The binder covers a patch of β-strands centred on a tyrosine, along with a neighbouring loop and one helix residue, on a barstar (barnase inhibitor) domain-containing protein from an unclassified Butyrivibrio. All structures and binding effects described here are computed, not measured.

Target sequence: MTVISTIQRTTTRALNYCMSHEDQTMGQVFYIDLTGISSKEELQALLTKELPLPDYYGSNLDALYDVLTEQGEGWNLIFYNVTKITVDMENYLTKLQKMCKNAANECDNLQIRFFP

Starting nanobody, the first working design: QVQLVETGGGLVQAGGSLRLSCAASGRTGIFAFMAWFRQAPGTEREFVALIHYRGIPVYADSVKGRFVISRDNDKNMAYLQMNSLKSEDTAIYYCGAKESSRSGEVNNPNEYDYWGQGTQVTVSS

Modelled complex:
């Protein structure tokens, strides 16, 4: 019996949770203002304030990826004023954008857009 | 004080077009969000389109590609260009305005502070 459970778990792990909700329509829409964001902590606090993140949220990009792909079906996220973050946050913003692109590619009904 | 007035509704054949306008008065500043919602008899008010003061729009899936929302901040106006109209687009269309730039779930009608009286759109087959 253990072998069957292991095979099923491995097969299930190849599929993203978000793809299992094929018939969902667009749901919640959020606009996230990046003006003046100067640290990873400020960005994570903003995300926790603006998004309905679960209590177990780990406040990092890997944790955000997991939330987006597990619970983000139907979400439409609009990040704006992206050019108004501080210079030392530019690399982190690039990582955020790349992670968001990957999450949206895994989920047919998750839209994430960035505007200057 | 603040008033929103919708115009441009009417009767149109399927496949046709209409352009709705929403004029806001009683405020000298701009609203953070302006939006169109619609309501058919026996249903709840349904999100159609919204637009941020920076001009960034979001559309309901049912109208994406057919409707275009825009705004003119200098005139405190919002517009909804409706193309390729279908019978299921028949409804009273309401303009909503939200003062605060705090987002929340902005496609939720409860996020909006002011509403117009609505304008009827009827699409005949």
């Amino acid at each position: 019996m253990t072998v069957i459970s292991t095979i099923q778990r491995t097969t299930t792990r190849a599929l993203n949770y978000c793809m299992s909700h094929e018939d969902q329509t667009m749901g919640q829409v959020f606009y996230i203002d990046l003006t003046g964001i100067s640290s990873k902590e400020e960005l994570q606090a903003l995300l926790t304030k603006e998004l309905p993140l679960p209590d177990y949220y780990g406040s990092n990009l890997d944790a955000l990826y997991d939330v987006l792909t597990e619970q983000g079906e139907g979400w439409n996220l609009i990040f704006y004023n992206v050019t108004k973050i501080t210079v030392d946050m530019e690399n982190y913003l690039t990582k955020l954008q790349k992670m968001c692109k990957n999450a949206a590619n895994e989920c047919d009904n998750l839209q994430i857009r960035f505007f200057p | 004080q603040v008033q929103l007035v919708e115009t441009g509704g009417g009767l149109v054949q399927a496949g046709g077009s209409l352009r709705l306008s929403c004029a806001a008065s009683g405020r000298t500043g701009i609203f953070a969000f302006m939006a169109w919602f619609r309501q058919a008899p026996g249903t709840e008010r349904e999100f159609v389109a919204l637009i941020h003061y920076r001009g960034i729009p979001v559309y309901a899936d049912s109208v994406k590609g057919r409707f275009v929302i825009s705004r003119d901040n200098d005139k405190n106006m919002a517009y909804l260009q409706m193309n390729s109209l279908k019978s299921e687009d028949t409804a009273i269309y309401y303009c909503g305005a939200k003062e605060s730039s705090r987002s929340g779930e902005v496609n939720n009608p409860n996020e909006y502070d002011y509403w117009g009286q609505g304008t009827q759109v009827t699409v005949s087959s």

Numbering runs sequentially along each chain, without an antibody scheme, and every edit is to the binder.

Q: In CDR3, Glu105 rests against target Gln28, while Asn107 contacts target Gln28 and Val29 and hydrogen-bonds to the backbone of Gly27 and Val29. What does E105R/N107F do?

A: It is computed to be unfavorable. Phe107 lies along target Met26 through Val29, Arg105 only grazes Gln28, and binder Val106 loses its backbone bond to Val29. Lost hydrogen bonds may contribute, though neither edit is isolated.

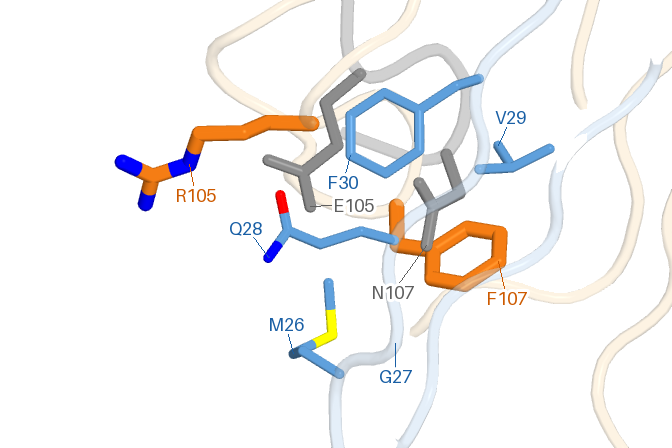
E105R/N107F beside target Met26 through Phe30, with old side chains gray, new ones orange and target residues blue. These views use one predicted model apiece and draw its polar contacts as dashes; the text counts only contacts that most of the models share.

Q: What if N107T alone replaces that hydrogen-bonding asparagine?

A: Predicted affinity is about unchanged. Thr107 makes only glancing contacts and the Val106 backbone bond again disappears, suggesting that these bonds are dispensable.

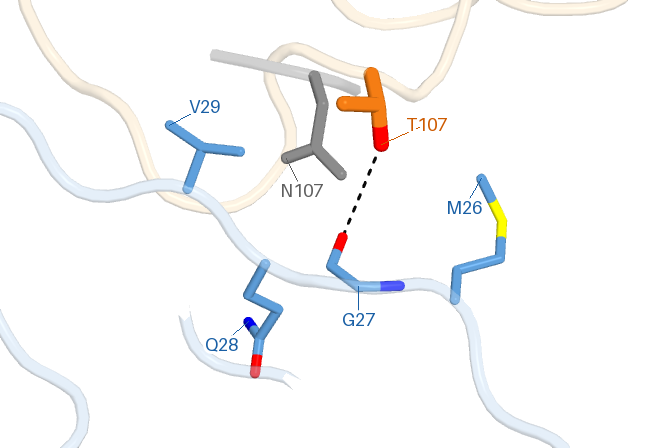
N107T near target Met26 through Val29.

Q: Ile56 in CDR2 sits against target Tyr31, Ile78, Tyr80 and Phe115, its backbone hydrogen-bonded to Tyr31. How does I56F/E105S fare, which also alters the contact with target Gln28?

A: The pair is computed to be neutral and is not kept. Phe56 retains the same partners, while Ser105 still meets Gln28 and adds a bond to the target's Val29 backbone. The patch apparently accepts either hydrophobic side chain.

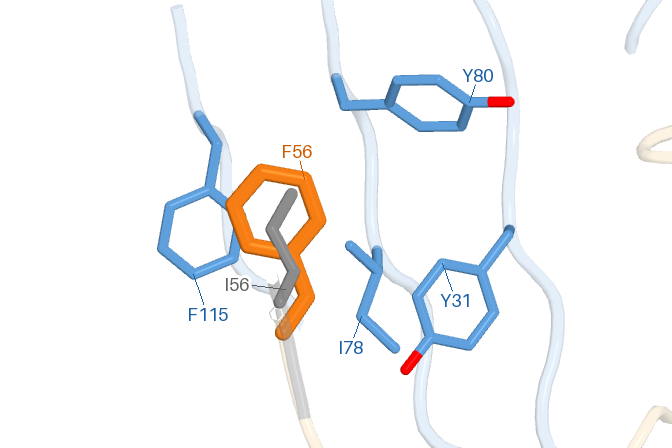
I56F among target Tyr31, Ile78, Tyr80 and Phe115.

Q: Ser103 in CDR3 touches target Tyr31 and hydrogen-bonds to its backbone. What follows from S103K?

A: It is expected to reduce affinity. Lys103 forms a salt bridge with target Glu50 but approaches the positive target Lys49 and abandons Tyr31. Those costs probably outweigh the bridge.

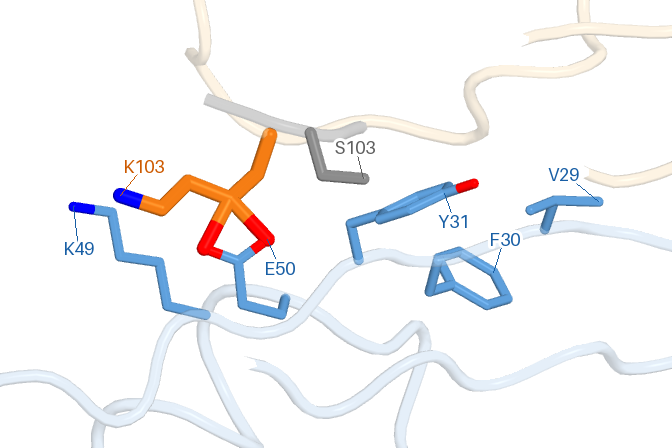
S103K with target Tyr31, Lys49 and Glu50.

Q: Leu50 in CDR2 leans on target Tyr31. What is the effect of L50Y?

A: The variant is a far poorer predicted binder, with no reliable placement on the target. There may be no room for a rigid, larger ring.

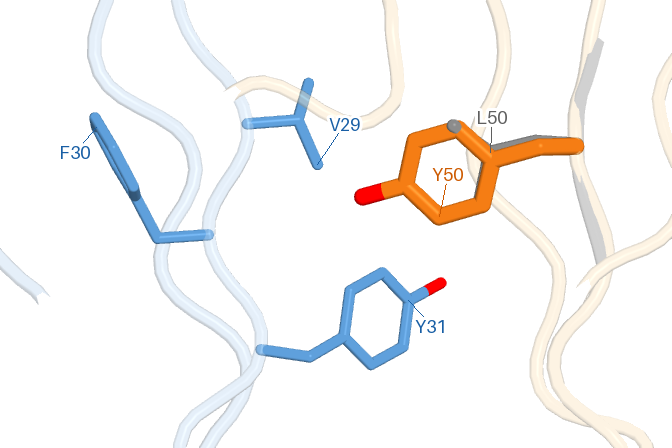
L50Y laid onto the earlier design's pose, near target Val29, Phe30 and Tyr31.

Q: Tyr59 in CDR2 brushes target Met26, and binder Asn107 bonds to the nearby target backbone. What comes of Y59Q/N107Y?

A: Little change in affinity is expected. Gln59 has no lasting contact, and Tyr107 covers target Met26 through Val29, perhaps trading hydrogen bonds for packing.

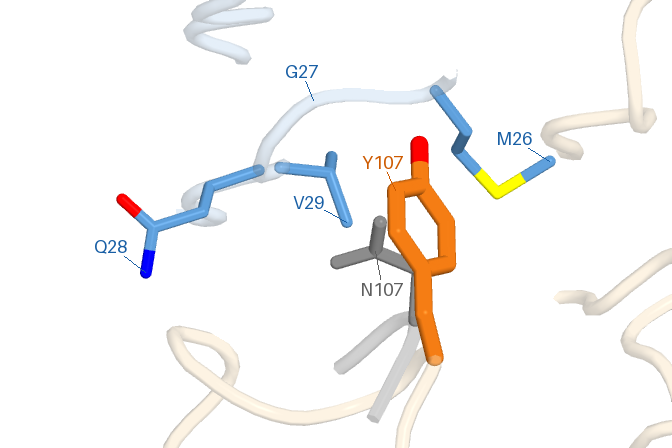
N107Y alongside target Met26 through Val29.

Q: His52 in CDR2 contacts target Tyr31 and Tyr80, hydrogen-bonding to the latter. How does H52W compare?

A: It is computed to be strongly unfavorable, and the binding geometry becomes uncertain. Tryptophan is probably too bulky beside the two tyrosines.

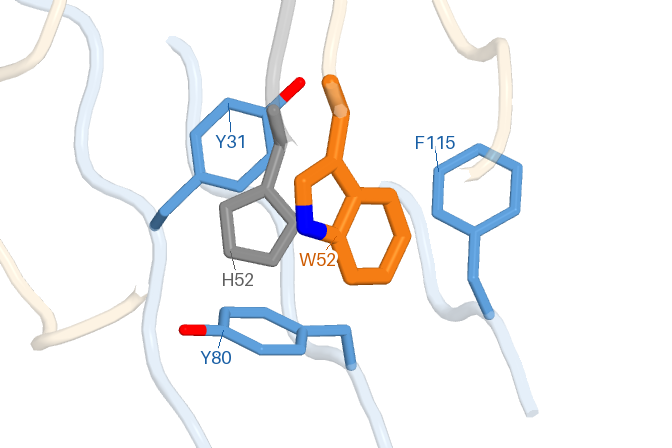
H52W with target Tyr31, Tyr80 and Phe115.

Q: Ser101 in CDR3 has no consistent target partner. What happens with S101D?

A: Predicted binding stays about level. Asp101 hydrogen-bonds to target Tyr80 but lies near the negative target Asp33, so the effects may cancel.

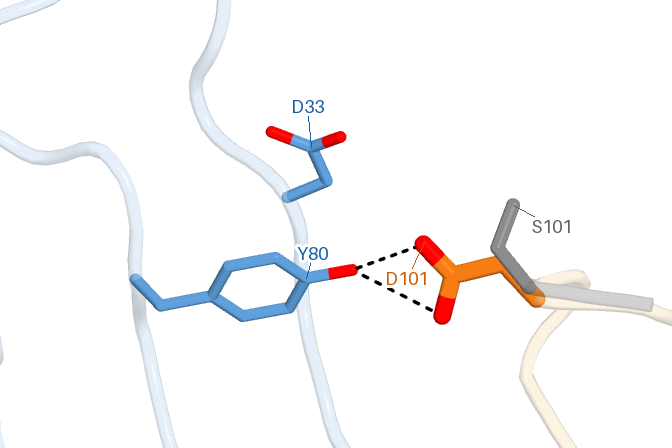
S101D near target Asp33 and Tyr80.

Q: Phe33 in CDR1 lies against target Tyr31. What does F33E bring?

A: It is expected to reduce affinity sharply, and no dependable complex emerges. A carboxylate is probably a poor substitute for a nonpolar ring against that tyrosine.

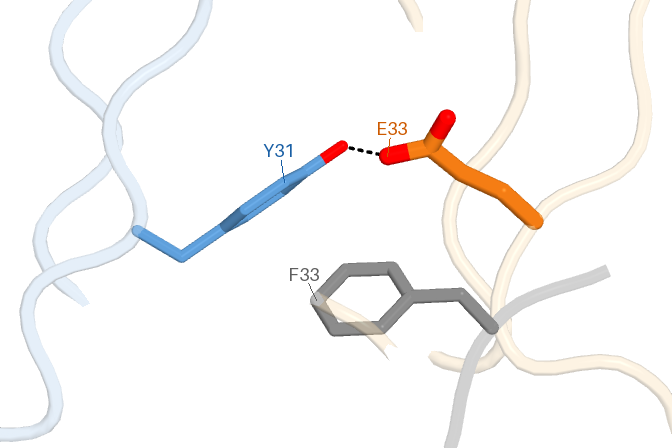
F33E beside target Tyr31.

Q: Val58 in CDR2 contacts target Val29 and Tyr31, while Gly104 in CDR3 skims target Val29, Phe30 and Glu50. What about V58I/G104L?

A: This gives a much poorer predicted binder whose position is unresolved. Both edits add bulk, and either could crowd the interface.

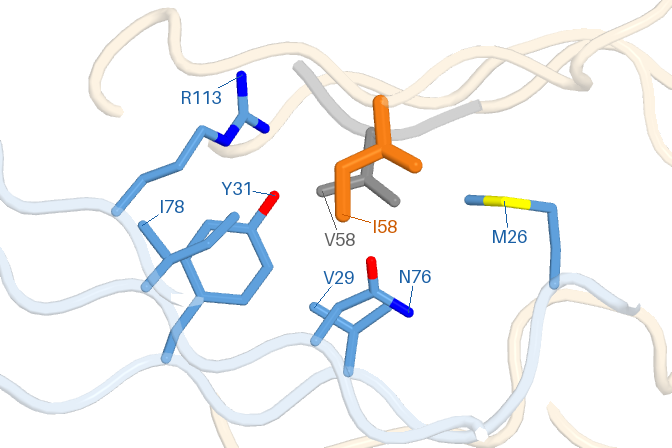
V58I amid target Met26, Val29, Tyr31 and Ile78.

Q: Pro57 in CDR2 lightly touches target Tyr31 and Arg113, and binder Ser103 bonds to the Tyr31 backbone. How does P57Y/S103N do?

A: The pair is computed to be highly unfavorable. Without a trustworthy structure, contacts cannot explain the loss, and this step does not separate the edits.

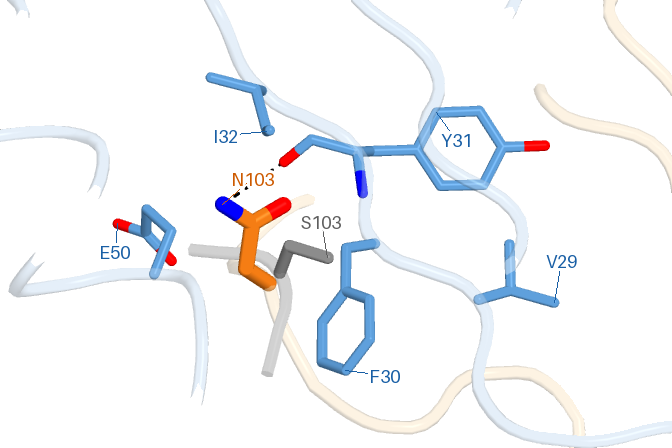
S103N near target Val29 through Ile32 and Glu50.

Q: What does V58R do in place of the valine that meets target Val29 and Tyr31?

A: It is expected to reduce affinity greatly, leaving no convincing docked arrangement. A long, charged side chain probably fits badly against this largely nonpolar spot.

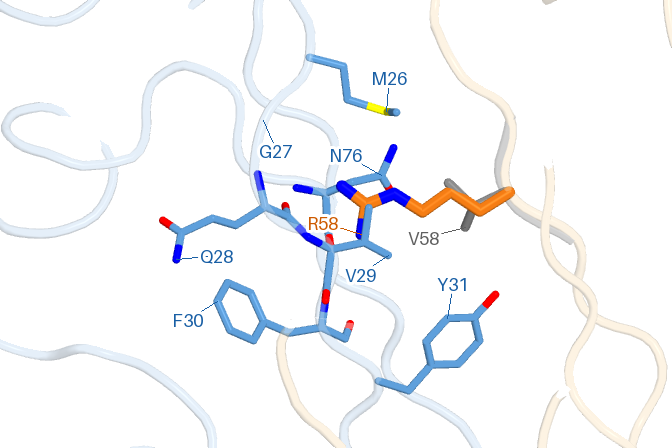
V58R laid onto the earlier design's pose, near target Met26 through Tyr31 and Asn76.

Q: The working design is still the starting sequence. Its CDR2 residue Arg54 hydrogen-bonds to target Asn81 and the backbone of target Pro116. What results from R54K?

A: The variant is a better predicted binder and becomes the working design. Lys54 keeps the Asn81 bond and settles against target Tyr80, although it nears the like-charged target Lys84. The added packing may explain the gain.

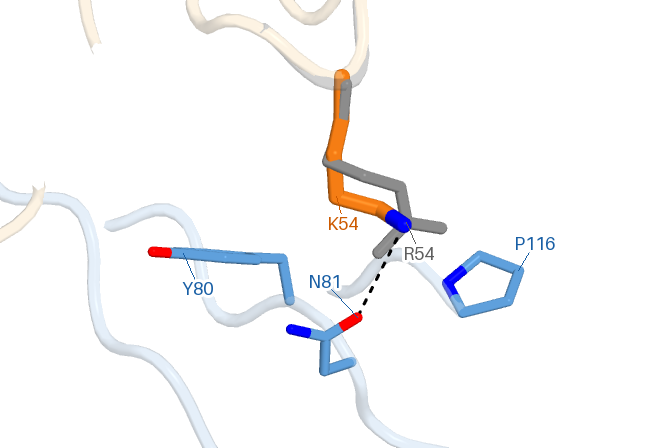
R54K with target Tyr80, Asn81 and Pro116.

Q: Lys54 has those contacts, and binder Ser103 now bonds to target Glu50 as well as the Tyr31 backbone. What does K54S/S103N change?

A: It is computed to be favorable, and both edits are kept. Ser54 touches target Tyr80 without placing a charge near Lys84. Asn103 bonds to target Glu50 and the Tyr31 backbone and meets Phe30, while binder Gly104 gains a backbone bond to target Val29. Reduced repulsion or a closer CDR3 fit could be responsible. Asn103's acceptability here also casts suspicion on P57Y in the earlier pair.

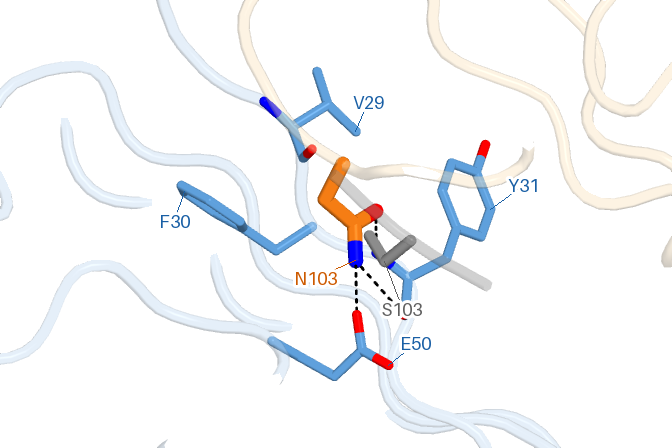
S103N with target Val29, Phe30, Tyr31 and Glu50.

Q: In this working design, Asn107 contacts target Met26 and hydrogen-bonds to its backbone. What is the result of N107V?

A: It is expected to enhance affinity and is carried forward. Val107 rests on Met26, and binder Asn103 gains contact with target Tyr31. A small nonpolar group may suit the methionine, though the similarly shaped threonine was neutral in the earlier background.

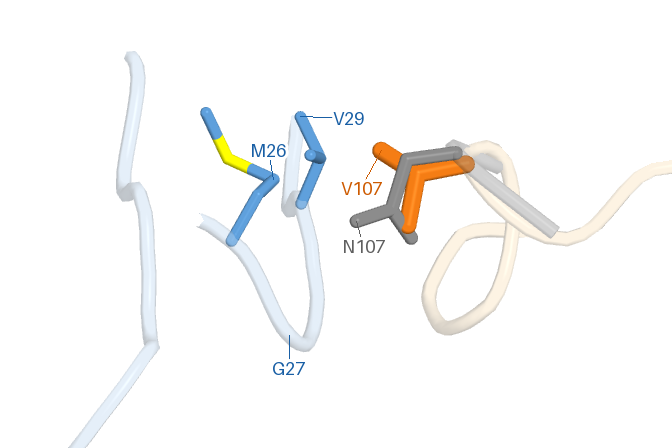
N107V near target Met26, Gly27 and Val29.

Q: The backbone of binder Pro57 now hydrogen-bonds to target Arg113. How does P57L fare?

A: It yields a far poorer predicted binder and is dropped. The nanobody shifts, with Leu57 contacting target Gln8 and pairing with its backbone, and Gly104 loses its bond to target Val29. Proline may hold CDR2 in shape, which would also fit the P57Y/S103N result.

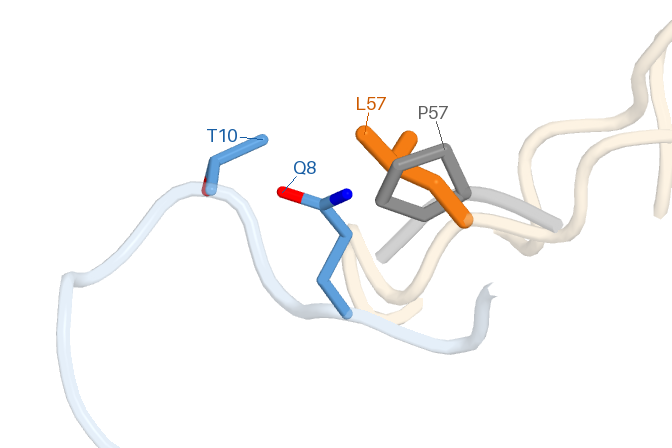
P57L near target Gln8 and Thr10, with the old binder laid onto the new pose.

The best design overall carries R54S/S103N/N107V and is a far better predicted binder than the start, with a confidently modelled interface.

Final sequence: QVQLVETGGGLVQAGGSLRLSCAASGRTGIFAFMAWFRQAPGTEREFVALIHYSGIPVYADSVKGRFVISRDNDKNMAYLQMNSLKSEDTAIYYCGAKESSRNGEVVNPNEYDYWGQGTQVTVSS

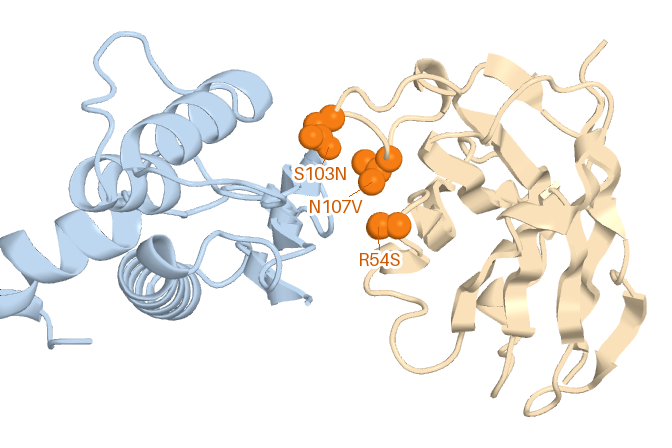
The final complex, with the target pale blue, the binder pale orange and side chains that differ from the start as orange spheres.

The predictions favor a binder that surrounds target Tyr31 with Phe33, Leu50, His52 and a hydrophobic residue at 56, which also reaches target Ile78, Tyr80 and Phe115. They favor keeping Pro57 and a compact Val58, with Gly104 pairing its backbone with target Val29. Nearby, they prefer a small uncharged residue at binder position 54 together with a neutral hydrogen-bonding one at 103, and valine at 107 against target Met26. They argue against larger rings at binder positions 50 and 52, glutamate at 33, arginine at 58, lysine at 103 and replacing the proline at 57.